Interviewer: The target is a STAS/SEC14 domain-containing protein from Sphingomonas.

Target sequence: MIAPTYFIEPDAANEFLRLTLTGDWDVAISQRFAADVARTLREMIGQGARPGHLRTLIDMRRKSLLPQNAAAEFAKMVRPDSPSKRIAMLVSGAIHRLQARRMSGERHQVFGSEEAAMAWLMDPSAPPRVFDMAAASAG

Starting antibody Fv, numbered sequentially along each chain: VH: EVQLVESGGGLVKPGGSLKLSCAASGFTINYFTMSWVRQSPEKRLEWVATISSFNGNTYYPDSVKGRFTISRDNAKNTLYLQMSSLRSDDTAIYYCTRGTSVNHVFAYWGQGTILTVSS VL: DIVVTQSPKFMSTSAGDRVSITCKARQDISYNLNWYQQKPGQSPKLLIYRAILQHTGVPDRFTGSGSGTDFTLTISSVQSEDVADYFCQQDSSFPLTFGAGTKLELK

Predicted structure:
């Protein structure tokens, strides 16, 4: 099993944020993650990124299911008042299917491939996609 | 499926020029970092050029700076390496590579195209 | 330039053995270290990125560890298809640099 950790990789000039989440999280790592993301978003805005224009990729392919308390902290990131214009979630087909469905919406979509996620994130003319569990269930 | 297919290698005399191409499929080329990496006959790997995702900033090591130019044609989904003032130590297999949207990792590699610089 | 130094240069081992290949960076590069496998006659393939993350499709017996200056690629039980050259590469700063490689063979 992969150790619980995360990587936060901002690109303020291109208004893009990549998040990579691994392992089994408890409330403590979830709270640290939420705090670090909030600080990173503030720094990106200070560097000229426009609130509400960010595109965020969350790579959860190596992430275990979230316990309920940790899920509440994670859900703050996908709220409608998030500074992200679109959020794409990369999931393994086997492990996140049900959780990801509950988080999908006009600004949040689930993908099984990084290529499809980036195409959706970066296509300004594409409408929000309905939750795509068939692509996410590849395995 | 991600595929990278290099072409344009061949035999060139010292001082000559050559342009390599890399046809990309399965992804949109300008959303990812793209690079050229070469492998010498002694099997040493050397990074030779990167074009970053989105803004298209380019980077080169001193060994090729001023002689090589990486570029892309987003409409054709194709990466290029224009090489000039070629030397015998440019002899190598040249690989096209794709990274992530932010990192300079070489996540996907083509099969390579061979450049030989010889009198 | 950030030099990365691999050891050993050559390794001969038996099927089923646990092997480790090391990569040392001259300065702190955090987790910005990647590992590649090149089987005879093939292009390199990414095994590990961000020092510890398996690339898609990589068998579980390949693990990466370390951060900062000292990094290790471990093969928990070597199989015949693991005969290859292995390279580390740093992506902390330009120019991007590779180790000299490690050749793994079976006895």
């Amino acid at each position: 099993m992969i150790a619980p950790t995360y990587f936060i990789e901002p690109d303020a000039a291109n208004e893009f944020l990549r998040l990579t989440l691994t392992g089994d999280w408890d409330v403590a790592i979830s709270q640290r993650f939420a705090a670090d993301v909030a600080r990173t978003l503030r720094e990106m805005i200070g560097q000229g990124a426009r609130p509400g224009h960010l595109r965020t990729l969350i790579d959860m392919r190596r992430k275990s299911l979230l316990p309920q308390n940790a899920a509440a902290e994670f859900a703050k990131m996908v709220r409608p008042d998030s500074p992200s214009k679109r959020i794409a979630m990369l999931v393994s087909g086997a492990i996140h299917r049900l959780q990801a469905r509950r988080m999908s919406g006009e600004r949040h979509q689930v993908f099984g491939s990084e290529e499809a996620a980036m195409a959706w994130l970066m296509d300004p003319s594409a409408p929000p996609r309905v939750f795509d569990m068939a692509a996410a269930s590849a395995g | 499926e991600v595929q990278l297919v290099e072409s344009g290698g061949g035999l060139v005399k010292p001082g000559g020029s050559l342009k390599l191409s890399c046809a990309a499929s399965g992804f949109t080329i300008n959303y990812f970092t793209m690079s050229w990496v070469r492998q010498s006959p002694e099997k040493r790997l050397e990074w030779v050029a990167t074009i970053s995702s989105f803004n298209g900033n380019t980077y080169y090591p001193d060994s090729v700076k001023g002689r090589f130019t990486i570029s892309r044609d987003n409409a054709k989904n194709t990466l290029y390496l224009q090489m000039s003032s070629l030397r015998s130590d440019d002899t190598a297999i040249y690989y096209c590579t794709r990274g992530t949207s932010v990192n300079h990792v070489f996540a996907y590699w083509g099969q390579g195209t061979i450049l030989t610089v010889s009198s | 330039d950030i030099v990365v130094t691999q050891s050993p240069k050559f390794m001969s081992t038996s099927a089923g053995d646990r092997v480790s290949i090391t990569c040392k960076a001259r300065q702190d590069i955090s987790y910005n270290l990647n590992w590649y496998q090149q089987k005879p006659g093939q292009s390199p393939k990414l095994l590990i990125y961000r020092a510890i993350l398996q690339h898609t499709g990589v068998p579980d017996r390949f693990t990466g560890s370390g951060s900062g200056t000292d990094f290790t690629l471990t093969i928990s039980s070597v199989q015949s298809e693991d005969v290859a050259d292995y390279f580390c590469q740093q992506d902390s700063s330009f120019p991007l640099t590779f180790g000299a490689g490690t050749k793994l063979e079976l006895k």

Designer: All structures and binding effects here are computed by a model, not measured.

Interviewer: What happens with light Y31→F/R50→Y?

Designer: The modelled interface deteriorates sharply. In the starting design, both residues rest against the target's F7, from CDR-L1 and CDR-L2 respectively. The variant drops a hydroxyl and trades a positive charge for a ring, and the model cannot place it reliably, so neither mutation can be singled out.

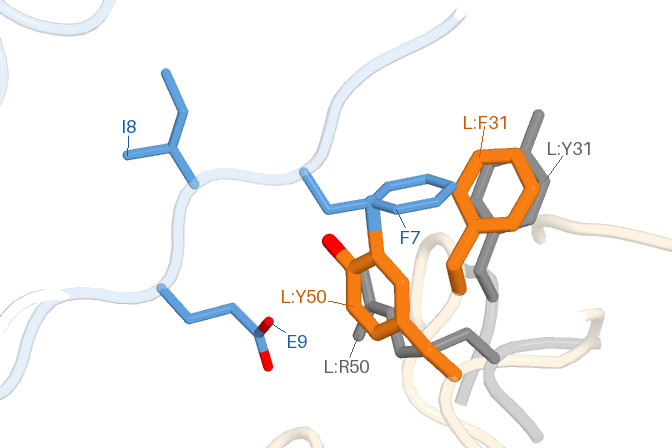
Light Y31→F/R50→Y near target F7, I8 and E9, with old side chains gray, new ones orange and target residues blue. These views use one predicted model apiece and draw its polar contacts as dashes; the text counts only contacts that most of the models share.

Interviewer: And heavy S53→R with light Y31→F?

Designer: That scores above the start and becomes the parent. Heavy S53, in CDR-H2, only grazes target N14, whereas arginine reaches a salt bridge with D11 and lies against F16. Heavy S101 also gains hydrogen bonds to target R18 and E114. Light F31 keeps its contact with F7, so the arginine is the likelier contributor, and the earlier setback probably involves R50→Y.

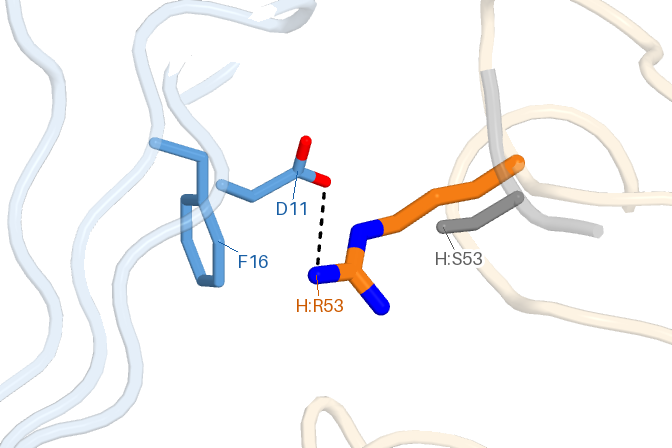
Heavy S53→R with target D11 and F16.

Interviewer: How about heavy F27→I/T100→S?

Designer: It ranks lower than the parent. Position 27 in CDR-H1 brushes target E115 before and after. Position 100 in CDR-H3 stays in faint contact with E114, and the serine also grazes R18. Elsewhere, light Y49 loses its hydrogen bond to target R62, which may matter, but the contacts give no clear explanation.

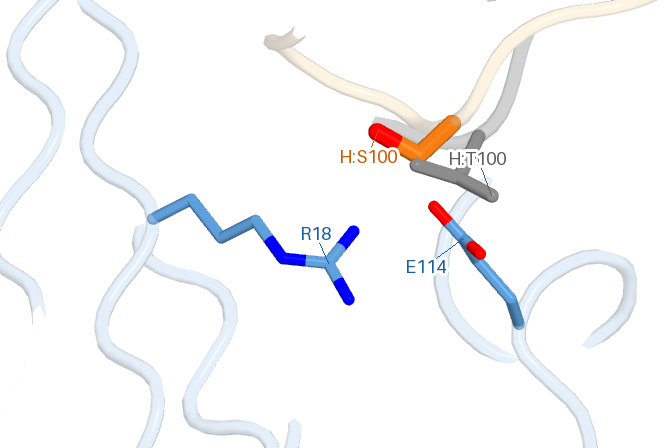
Heavy T100→S beside target R18 and E114.

Interviewer: What does heavy Y31→E/S101→F do?

Designer: Predicted binding is much weaker, with no trustworthy pose. In the parent, heavy Y31 covers A119 and M122 on a target helix, a greasy surface that should suit a ring better than a carboxylate. Heavy S101 sits among target F16, R18 and M118, hydrogen bonding to R18 and E114. Phenylalanine lacks its hydroxyl and may be too large. Either change could be responsible.

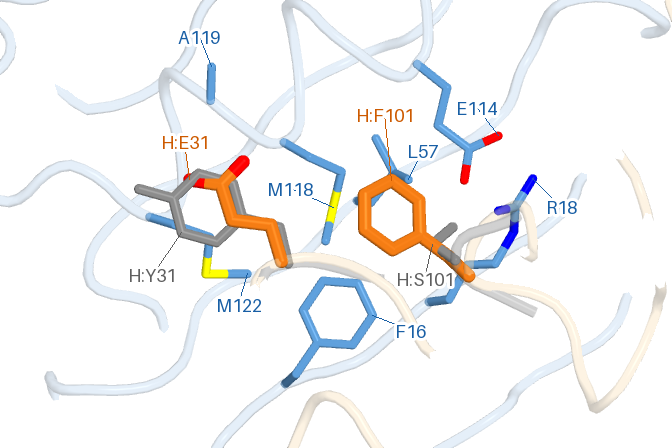
Heavy Y31→E/S101→F overlaid on the parent's pose, near target F16, R18, E114, M118, A119 and M122.

Interviewer: And heavy Y31→K/F54→Y?

Designer: This variant scores far below the parent and has no dependable placement. Lysine brings a positive charge to the same nonpolar patch, while tyrosine adds a hydroxyl where heavy F54 meets target N14 and M122. I suspect the loss of the ring at 31, but the pair doesn't isolate it.

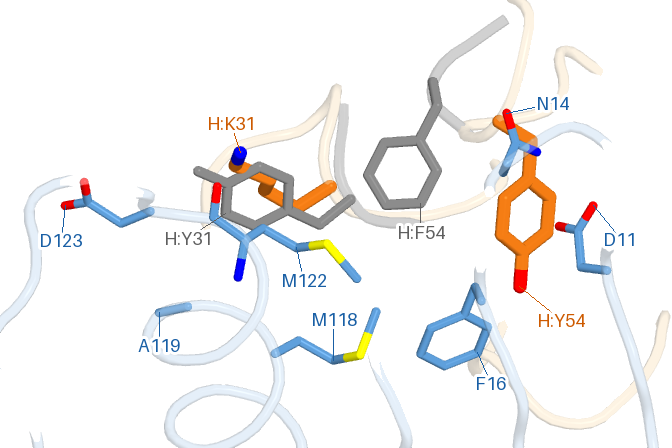
Heavy Y31→K/F54→Y overlaid on the parent's pose, near target N14, F16, A119 and M122.

Interviewer: What about heavy G26→N alone?

Designer: The ranking is essentially unchanged, and the parent stays. This CDR-H1 glycine just skims target E115, and asparagine makes no lasting contact. The position seems too peripheral to contribute much.

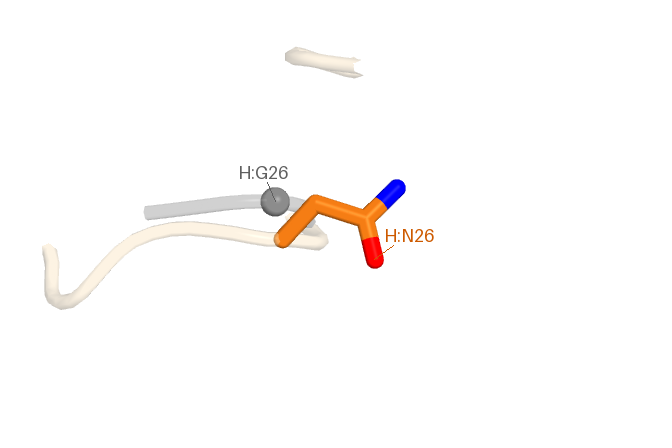
Heavy G26→N, with no target residue close enough to be drawn.

Interviewer: How does heavy V102→D with light I52→K fare?

Designer: It is far less likely to bind, by the model, which finds no convincing pose. Heavy V102 in the parent lies against target E9 and R18, and light I52 against F7. Aspartate might pair with R18 but could be repelled by E9, and lysine gives up a branched hydrophobic contact. Both introduce charges that are costly to bury.

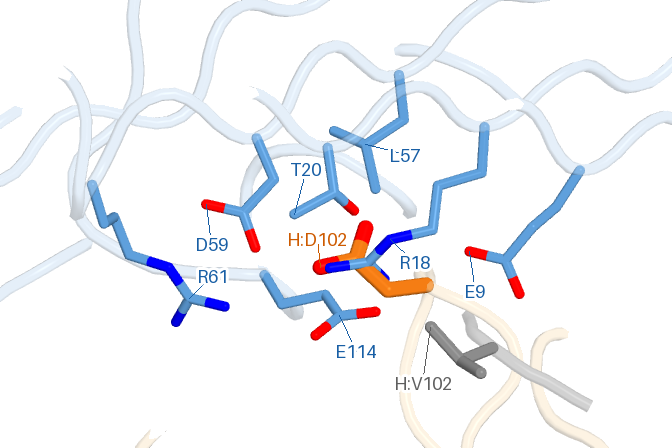
Heavy V102→D overlaid on the parent's pose, near target E9, R18, T20 and D59.

Interviewer: And heavy Y31→L/F32→H?

Designer: The variant ranks far lower, again without a reliable pose. The parent's rings lie along the target helix, heavy Y31 on A119 and M122, and heavy F32 on E115 and M118. Leucine is hydrophobic but smaller, and histidine is more polar than phenylalanine. Every replacement of heavy Y31 has gone badly, which suggests its ring matters, though each comes with another mutation.

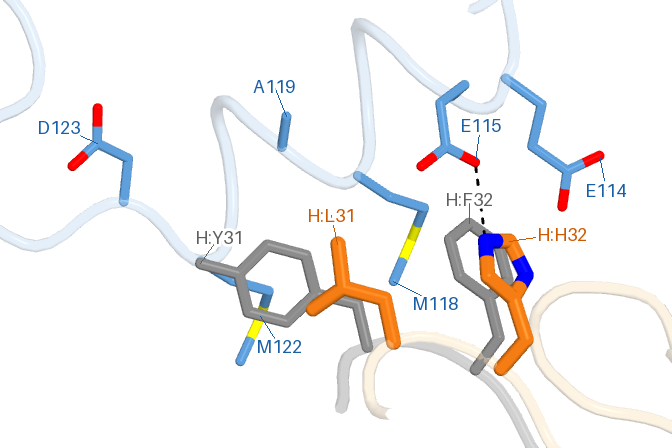
Heavy Y31→L/F32→H near target E115, M118, A119 and M122.

Interviewer: What comes of heavy F54→L/S101→T?

Designer: The modelled interface improves, and both mutations are carried forward. Leucine keeps the contacts with target N14 and M122, so a ring appears unnecessary at 54. Threonine retains serine's hydrogen bonds and also reaches target L57, plausibly filling a small space with its extra methyl. Meanwhile, heavy R98 adds a salt bridge to E114, and heavy N55 settles against N14. The credit belongs to the pair.

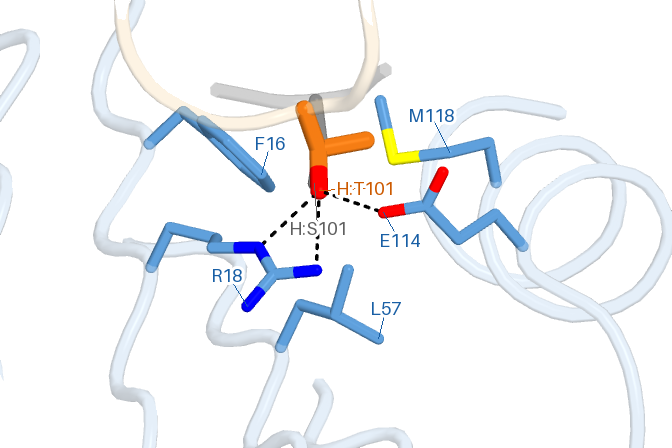
Heavy S101→T among target F16, R18, L57, E114 and M118.

Interviewer: What about heavy G99→D?

Designer: Predicted binding is stronger, making this the new parent. Neither residue at this CDR-H3 position has a steady contact with the target. Next door, heavy T100 gains a backbone hydrogen bond to R18, while heavy T101 loses a hydrogen bond to E114 and heavy V102 leaves E9. Replacing a flexible glycine may favor a useful loop shape, but the contacts alone don't account for the gain.

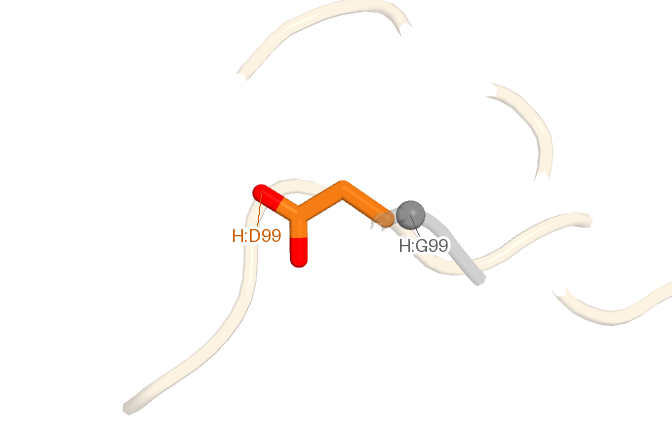
Heavy G99→D, with no target residue near enough to be shown.

Interviewer: And heavy N55→T with light R50→P?

Designer: That falls far below the parent in the ranking. Heavy T55 keeps the backbone hydrogen bond to target N14 but loses the one made by asparagine's side chain. Light R50 by now forms a salt bridge with target E9, and proline gives that up while still touching F7. It may also distort CDR-L2, since neighboring light Y49 loses its hydrogen bond to R62. Any of these losses could contribute.

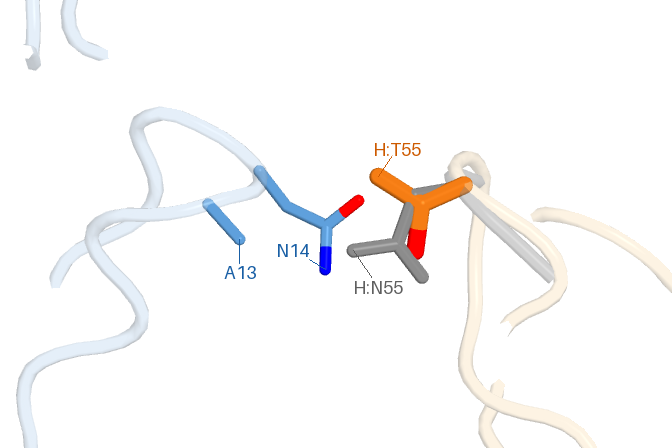
Heavy N55→T beside target A13 and N14.

Interviewer: What does heavy R53→W give?

Designer: A variant that is less likely to bind, by the model. Tryptophan covers more of the target, adding packing on N14, M118 and M122 to that on F16, but the salt bridge to D11 becomes a neutral hydrogen bond. Heavy R98 also loses its bridge to E114, and heavy T101 its contact with L57. The extra surface apparently doesn't repay those losses.

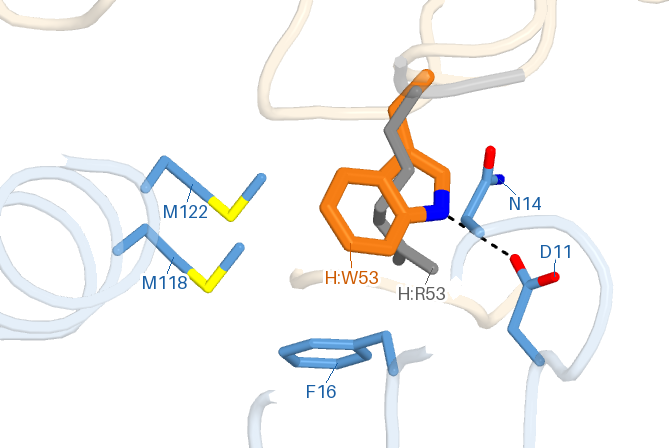
Heavy R53→W near target D11, N14, F16, M118 and M122.

Interviewer: How about heavy R98→K/T101→D?

Designer: The modelled interface deteriorates. Lysine preserves the salt bridges to target E114 and E115. Aspartate gains one with R18, but it sits close to the like-charged E114 and remains against the nonpolar L57 and M118. Heavy T100 also loses its backbone bond to R18. The aspartate's surroundings look the likelier problem, although lysine is never tried alone.

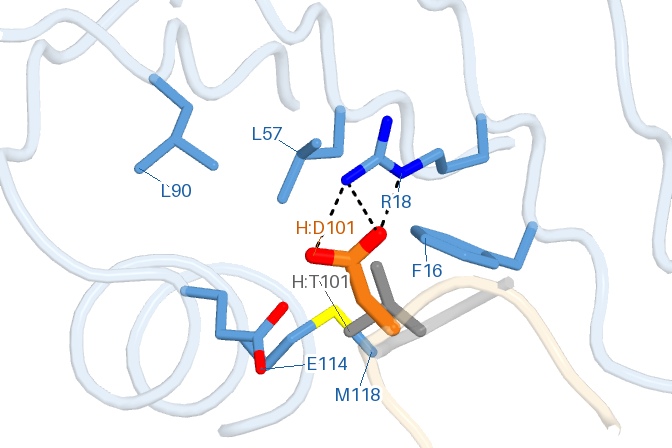
Heavy T101→D among target F16, R18, L57, E114 and M118.

Interviewer: And heavy R53→Q?

Designer: It scores below the parent. Glutamine hydrogen bonds to target D11 and keeps the backbone bond to N14, but it lacks arginine's charge and no longer rests on F16. Since tryptophan keeps the F16 contact and also ranks lower, the charge pairing with D11 is probably what sets arginine apart.

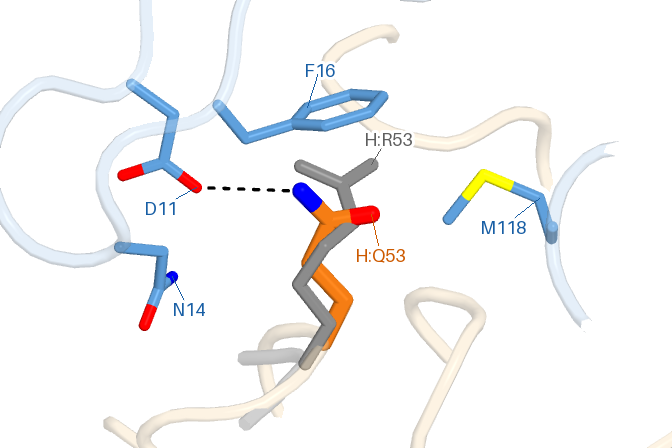
Heavy R53→Q near target D11, N14, F16 and M118.

Interviewer: Which design comes out best overall?

Designer: The one with heavy S53→R/F54→L/G99→D/S101→T and light Y31→F. It ranks far above the start, and its predicted interface is confident.

Final sequence: VH: EVQLVESGGGLVKPGGSLKLSCAASGFTINYFTMSWVRQSPEKRLEWVATISRLNGNTYYPDSVKGRFTISRDNAKNTLYLQMSSLRSDDTAIYYCTRDTTVNHVFAYWGQGTILTVSS VL: DIVVTQSPKFMSTSAGDRVSITCKARQDISFNLNWYQQKPGQSPKLLIYRAILQHTGVPDRFTGSGSGTDFTLTISSVQSEDVADYFCQQDSSFPLTFGAGTKLELK

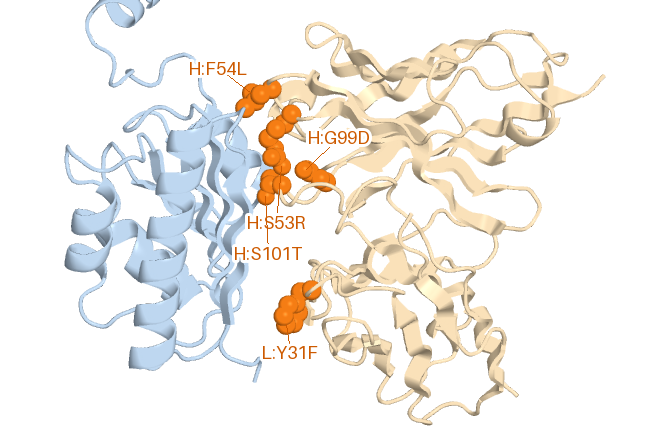
The final complex, with the target pale blue, the binder pale orange and side chains that differ from the start as orange spheres.

Interviewer: So what does this target want from a binder?

Designer: The predictions favor positive charges facing its acidic residues: heavy R53 at D11, heavy R98 at E114 and E115, and light R50 at E9. They favor nonpolar cover on the helix, with aromatic heavy Y31 and F32 over M118, A119 and M122, and heavy L54 alongside. Target F7 is likewise met by hydrophobic light F31, I52 and L53.

Heavy 101 seems to need a small, neutral hydroxyl side chain that can bond to R18 while fitting against L57 and M118. Heavy N55 supplies hydrogen bonds to N14, and light Y49 and Q54 do so to R62. Aspartate is preferred to glycine at heavy 99, apparently indirectly.

The predictions argue against neutral replacements for heavy R53. Less certainly, because those mutations come in pairs, they also discourage replacing heavy Y31 or light R50, putting bulk or negative charge at heavy 101, and adding charge at heavy 102 or light 52.